# Substitutions in a minibinder against an Enterobacterales DUF305 protein

The binder covers a mostly helical surface near the C-terminus of its target, a DUF305 domain-containing protein from Enterobacterales. Leucines and isoleucines lie there among polar and charged side chains, and the 63-residue minibinder meets them with two helices and an N-terminal loop. Every structure and binding effect described here is a computed estimate, plausible but unmeasured.

Target sequence: MKHIYNLFLASLFTPLFYLPAAWAQSGGHPHTATPHAHYQDDPAFITKMDKIMVEMHQGMSEVALTGNKDIDFMIMMIPHHQGAIDMSRLILETSQDKEVQNMALSIITEQENEIAIMNQLIKEKKNAH

Starting binder: MRLWKTKEALEEAQASSERVLAETRKELAALPGGPLSREQLAALERVERRSRRFFRRLLKQYD

Backbone model:
């Protein structure tokens, strides 16, 4: 028995066309073109942030939509939340600002929990009609 | 409005949320820099309390 390679075909459709558009939308020379973006304690910070943002948008665009807007909203919000979690983990690596640290910890905790809730709601809505 | 069809399904969702919150707290407590300070723990606890209130309110719909 019998599963099912249909998800493979859907994934072949998406990745190549999105990266060029995201690149063009960011304007060619994003954050790394200015001297003010040089951070002595984390010189690669902007590059790491940009990578997280590209991965987040790619994840949002690659989801398989169901045609139910309430389910599809949550399906797209999960990779968006993961991106915010990843950015928050990044700033925690080097931040010395207690208020920023507390905000990042709150974001991680809140959005991990929201992902869990959204996964359970998606499961419930797919079982109900 | 009942977001979950049965009380059992809602309790399963609550249990999933509680596991993720516990795992997240454990993960954040293990980050470099030592144990979480009182203020850092309070930030996590505010989220945990909000989640408990959310599920408590929903569970009333099944009584």
């Amino acid at each position: 028995m019998k599963h099912i390679y249909n998800l493979f075909l859907a994934s072949l459709f998406t990745p190549l066309f999105y990266l060029p558009a995201a690149w063009a939308q960011s304007g060619g020379h994003p954050h790394t073109a200015t001297p003010h973006a040089h951070y002595q304690d984390d010189p690669a910070f902007i590059t790491k942030m940009d990578k997280i943002m590209v991965e987040m948008h790619q994840g949002m665009s690659e989801v398989a939509l169901t045609g139910n807007k309430d389910i599809d909203f949550m399906i797209m919000m999960i990779p968006h939340h993961q991106g915010a979690i990843d950015m928050s983990r990044l700033i925690l690596e080097t931040s010395q600002d207690k208020e920023v640290q507390n905000m990042a910890l709150s974001i991680i905790t809140e959005q991990e929990n929201e992902i869990a809730i959204m996964n359970q709601l998606i499961k419930e809505k797919k079982n109900a009609h | 409005m009942r977001l979950w069809k049965t009380k059992e399904a809602l309790e399963e969702a609550q249990a999933s949320s509680e596991r993720v919150l516990a795992e997240t707290r454990k993960e954040l407590a293990a980050l470099p820099g030592g144990p979480l300070s009182r203020e850092q723990l309070a930030a996590l606890e505010r989220v945990e309390r909000r989640s408990r209130r959310f599920f408590r309110r929903l569970l009333k719909q099944y009584d």

## 1. What does p.Ser16Val do in the binder's first helix?

Computed binding goes up, and this variant becomes the best design so far. Valine rests against target Gln120, as serine did. Its methyl groups may fit the hydrocarbon part of that glutamine better than a small hydroxyl does.

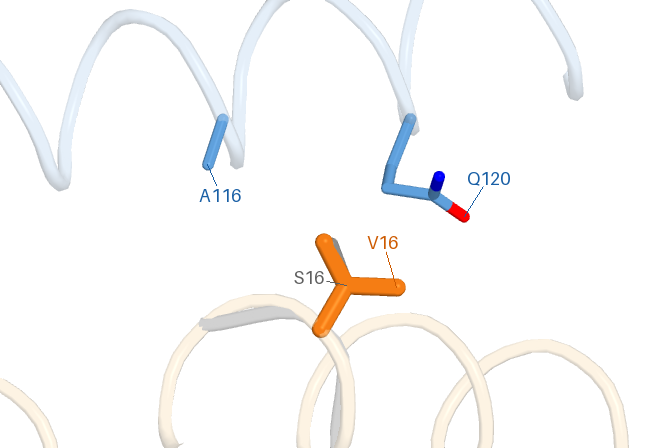
The p.Ser16Val site by target Ala116 and Gln120, with the old binder laid onto the new pose, the old side chain gray, the new one orange and target residues blue. The close-ups each come from a single predicted structure, whose polar contacts are dashed; the discussion ignores those that don't recur across predictions.

## 2. How does p.Thr24Leu/p.Arg50Val fare?

It ranks far worse and is dropped. Binder Thr24, in the first helix, lay against target Thr109, while Arg50, in the second, formed a salt bridge with target Glu110. The variant cannot be placed reliably on the target, so crowding at 24 and loss of the charge pair remain only possible causes.

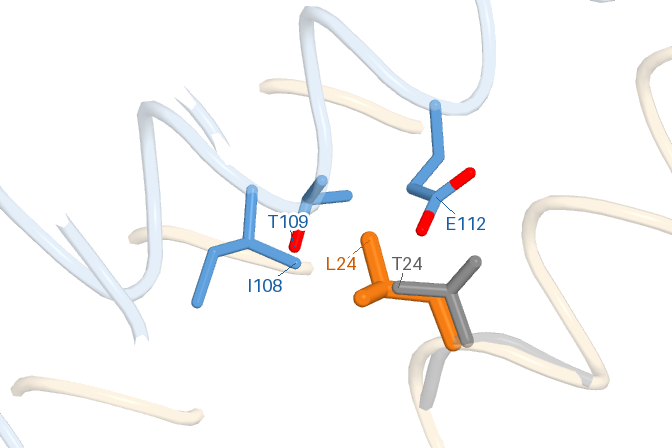
Here p.Thr24Leu is overlaid on the earlier pose, beside target Ile108, Thr109 and Glu112.

## 3. What happens with p.Leu3Tyr in the N-terminal loop?

Predicted affinity falls, so leucine stays. It grazed target Ile4, Leu121 and Glu124, and tyrosine brushes only the last two. The larger, more polar ring apparently adds bulk without finding a snug site.

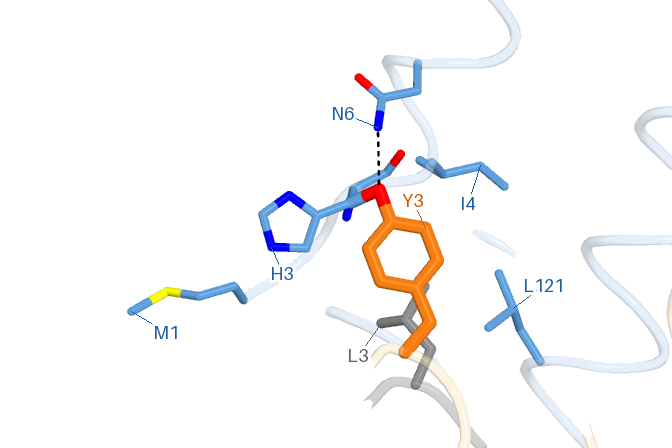
The p.Leu3Tyr site near target Met1, His3, Ile4, Asn6 and Leu121.

## 4. How does p.Ser17Gln affect the design?

It is predicted to impair binding greatly and is discarded. Binder Ser17, in the first helix, made a hydrogen bond to target Asn113. Glutamine can also form hydrogen bonds but may be too long for this space, although no dependable model of the complex emerges to confirm that.

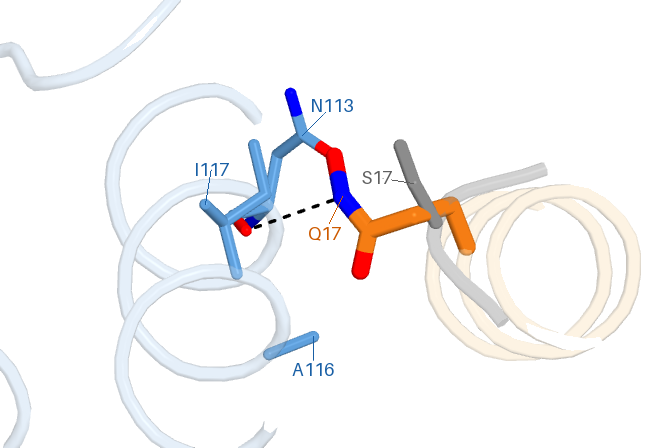
Target Asn113, Ala116 and Ile117 around p.Ser17Gln.

## 5. What comes of p.Leu3Phe?

This variant is a much poorer predicted binder, and Leu3 again remains. Phenylalanine settles against target Leu121 but gives up the light contacts with Ile4 and Glu124. That hardly explains so large a drop, though both aromatic residues tried in this loop position rank below leucine.

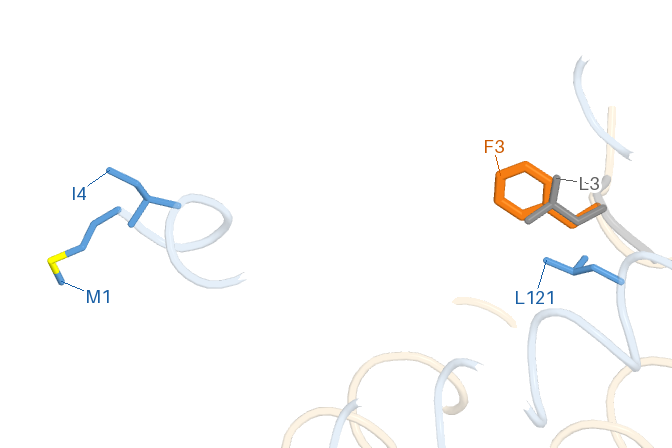
A view of p.Leu3Phe with target Met1, Ile4 and Leu121.

## 6. Where does p.Thr24His/p.Ala43Tyr rank?

It ranks far worse than the best design so far, and neither substitution is kept. Binder Thr24 sat against target Thr109, and Ala43, in the second helix, just reached target Asn102. Rings in place of small side chains could hold the helices off the target, but the variant's placement is too uncertain to tell.

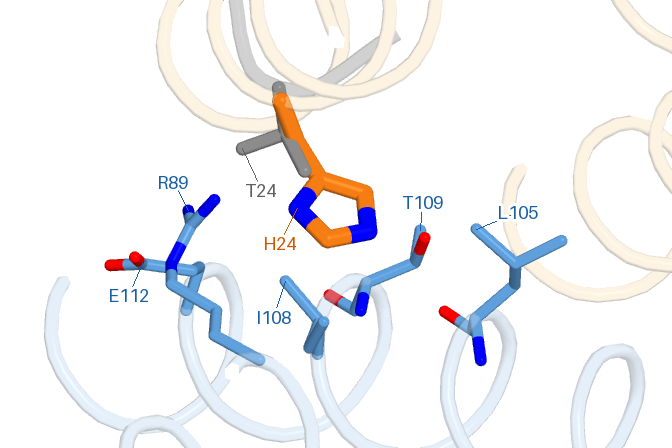
Here p.Thr24His is superposed on the earlier pose, with target Arg89, Leu105, Ile108, Thr109 and Glu112.

## 7. What is the effect of p.Leu44Val in the second helix?

Predicted affinity rises, and Val44 is carried forward with Val16. Leucine pressed on target Leu105 and Thr109, which valine only skims. Meanwhile, binder Val47 gains contact with target Ser106, and binder Thr24 parts from Thr109. The shorter side chain may let the helices settle differently on the surface.

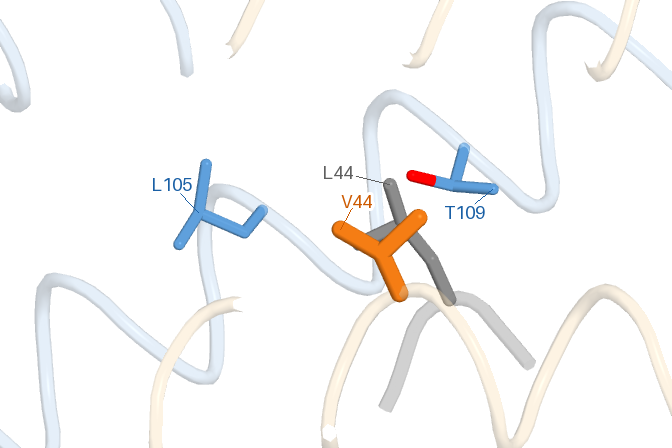
The p.Leu44Val site facing target Leu105 and Thr109.

## 8. How does the design respond to p.Met1Tyr/p.Arg46Ser?

Computed binding goes down sharply, so the pair is left behind. Binder position 1, in the loop, has no lasting target contact with either side chain. In the second helix, serine loses the faint contact Arg46 had with target Ser106. These small differences do not account for the result.

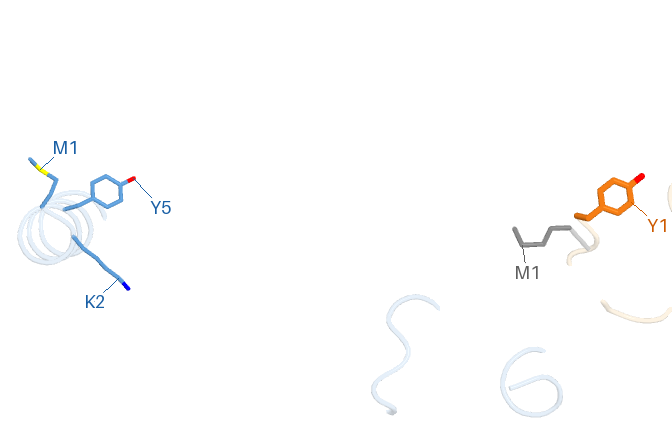
A view of p.Met1Tyr with the target's own Met1, Lys2 and Tyr5.

## 9. What does p.Glu27Asp do in the first helix?

The ranking is about the same, and Glu27 is retained. Both acids form a salt bridge with target Arg89. The shorter aspartate also avoids sitting close to the negative charge of target Glu112, with no evident benefit.

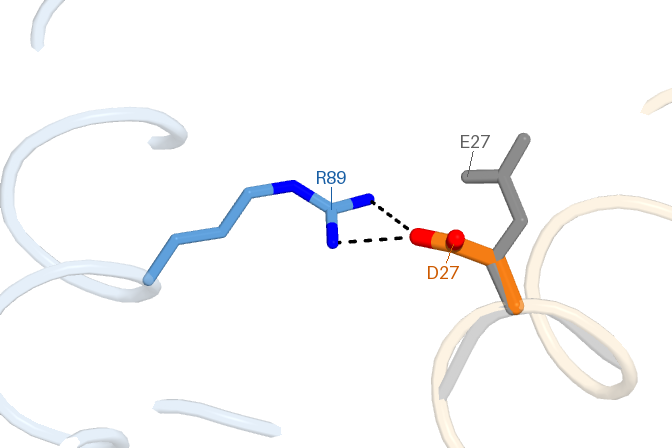
Target Arg89 beside p.Glu27Asp.

## 10. What follows from p.Leu31His?

The variant ranks worse and is set aside. Late in the first helix, binder Leu31 lightly touched target Leu92, whereas histidine brushes Glu93. A hydrogen bond from binder Gln40 to target Gln101 also disappears. A nonpolar side chain may be the more suitable neighbour for Leu92.

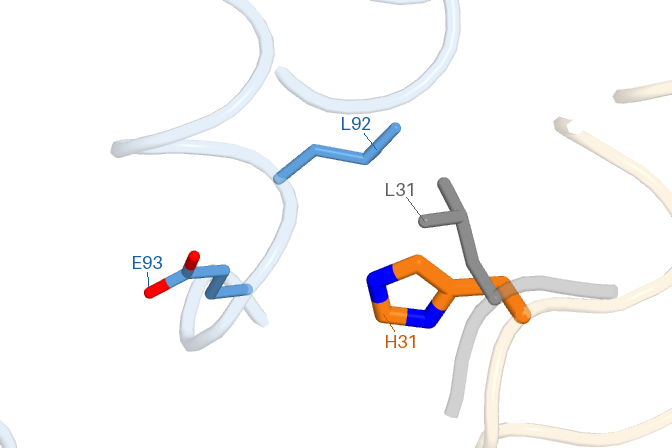
The p.Leu31His site next to target Leu92 and Glu93.

## 11. How does p.Arg2Leu/p.Glu12Ser compare?

It is a poorer predicted binder and is not adopted. Binder Glu12, in the first helix, formed a salt bridge with target Lys123, while serine merely grazes Gln120. Loop position 2 has no consistent target partner before or after. Binder Trp4 gains contact with target Ile117, and Thr24 with target Ile108 and Thr109, but Lys5 leaves target Ala128. The lost salt bridge is a plausible cause, though neither substitution is tested alone.

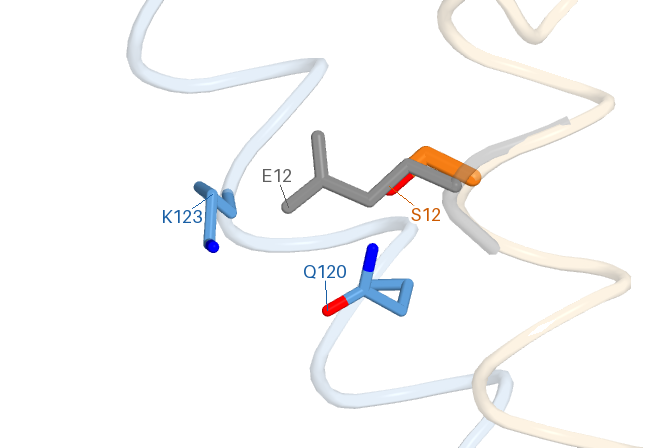
A close-up of p.Glu12Ser with target Gln120 and Lys123.

## 12. What happens with p.Pro32Met/p.Val47Ile?

The pair is predicted to improve binding and joins Val16 and Val44 in the best design so far. At the end of the first helix, Pro32 made no sustained target contact, but methionine lies against target Leu92 and Leu105. In the second, Ile47 keeps valine's target partners, Ser106, Thr109 and Glu110.

Binder Leu31 now rests on target Arg89 and Leu92, and Ala43 gains a backbone hydrogen bond with target Ser106, although Gln40 loses its bond to target Gln101. Fuller coverage of the target's leucines may explain the gain, but either substitution could contribute.

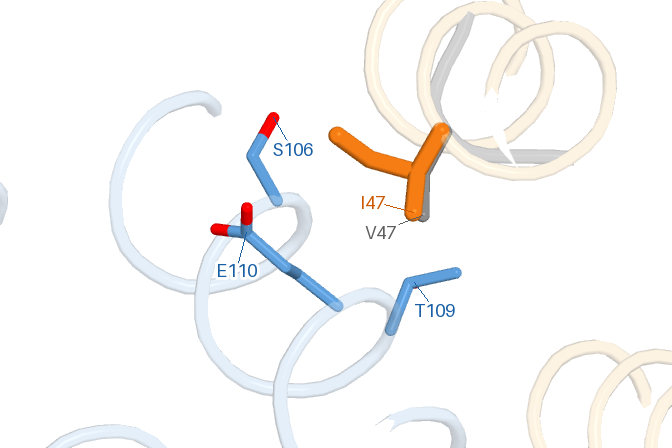
Target Ser106, Thr109 and Glu110 around p.Val47Ile.

## 13. How does p.Arg50Lys fare in the second helix?

Predicted affinity is essentially unchanged, so Arg50 stays. Lysine preserves the salt bridge with target Glu110, suggesting that either positively charged group can serve.

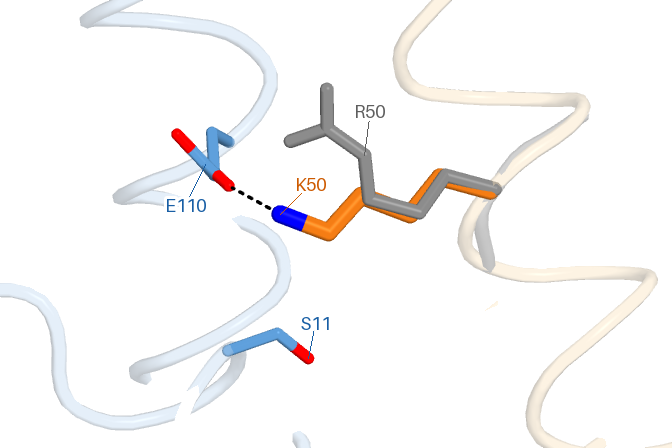
The p.Arg50Lys site with target Ser11 and Glu110, the old binder overlaid on the new pose.

## 14. What is the effect of p.Phe54Val?

Computed binding holds about level, and Phe54 is kept. By now this second-helix ring only skims target Ile117, and valine instead contacts target Leu7. A large aromatic side chain appears dispensable here.

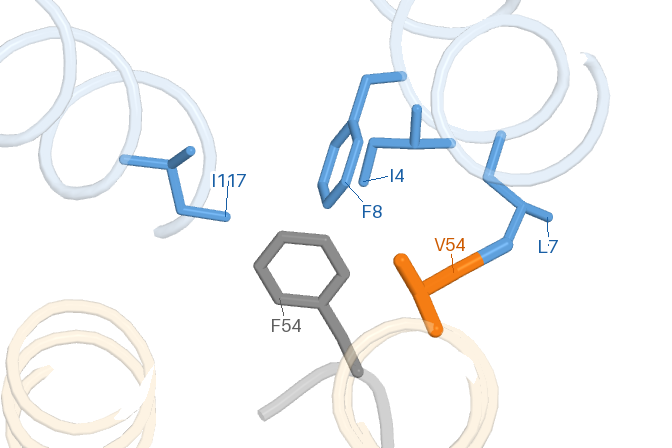
A view of p.Phe54Val among target Ile4, Leu7, Phe8 and Ile117.

## 15. Where does p.Val16Leu/p.Met32Pro rank?

It ranks worse, leaving Val16 and Met32 in place. Leu16 reaches target Ala116 as well as Gln120, but proline gives up methionine's hold on target Leu92 and Leu105. Binder Leu31 also loses target Arg89 and Leu92, and Ala13 loses target Gln120.

New contacts do not compensate: binder Trp4 meets target Ile117 and hydrogen-bonds to Gln120, and binder Glu39 bonds to target Asn102. Uncovering the leucine patch would fit with variant 12, although Leu16 may share the blame.

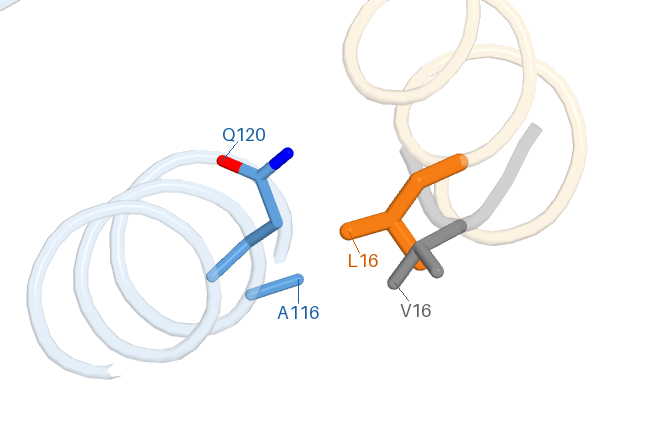
The p.Val16Leu site beside target Ala116 and Gln120.

## 16. What does p.Ala43His do in the second helix?

It gives a comparable predicted binder, so alanine remains. Histidine still lies against target Asn102 but lacks the backbone hydrogen bond with Ser106, and binder Ile47 also loses contact with that serine. A new hydrogen bond from binder Glu39 to Asn102 may offset these losses.

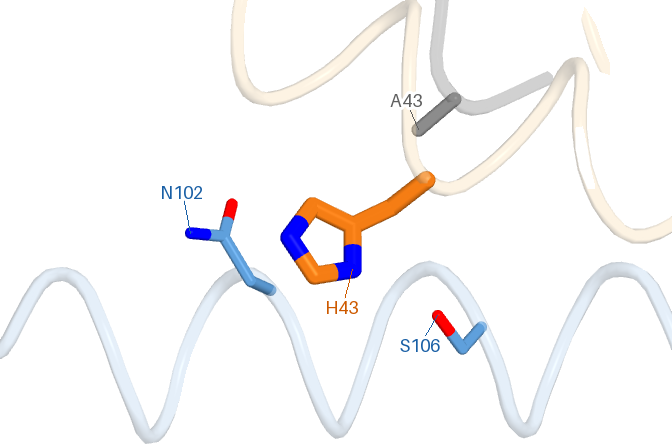
Target Asn102 and Ser106 alongside p.Ala43His.

## Which design ranks best overall?

Variant 12 does. It carries p.Ser16Val/p.Pro32Met/p.Leu44Val/p.Val47Ile, ranks far better than the starting binder and has a confidently predicted interface.

Final binder: MRLWKTKEALEEAQAVSERVLAETRKELAALMGGPLSREQLAAVERIERRSRRFFRRLLKQYD

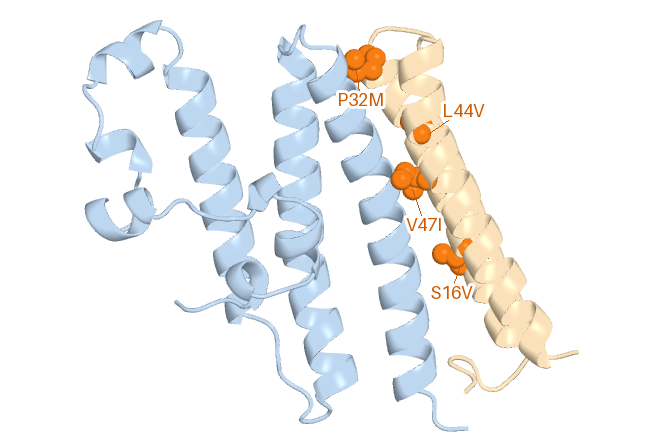
The whole final complex, with the target pale blue, the binder pale orange and side chains that differ from the start as orange spheres.

## What does this target want from a binder?

The predictions favor nonpolar contact along the target's helical surface. Binder Leu28, Leu31 and Met32 cover target Leu92, Leu105 and Ile108. Further along, binder Val20 meets target Ala116, Phe55 meets Ile117 and Trp4 meets Leu121. Valine is preferred to serine at binder position 16 and to leucine at 44, while Met32 and Ile47 are supported as a pair.

The favored designs also match the target's polar groups. Binder Ser17 and Ser51 hydrogen-bond to target Asn113, and Lys5 has a backbone hydrogen bond with target Glu124. Acids at binder positions 12 and 27 pair with target Lys123 and Arg89, and a base at 50 pairs with target Glu110. Either acid serves at 27, and arginine or lysine at 50.

On the binder, the predictions argue against aromatic rings at 3, glutamine at 17 and histidine at 31. Bulk at 24, proline at 32 and loss of charge at 12 or 50 also look unfavorable, as does Tyr1 with Ser46, but that evidence comes only from paired substitutions.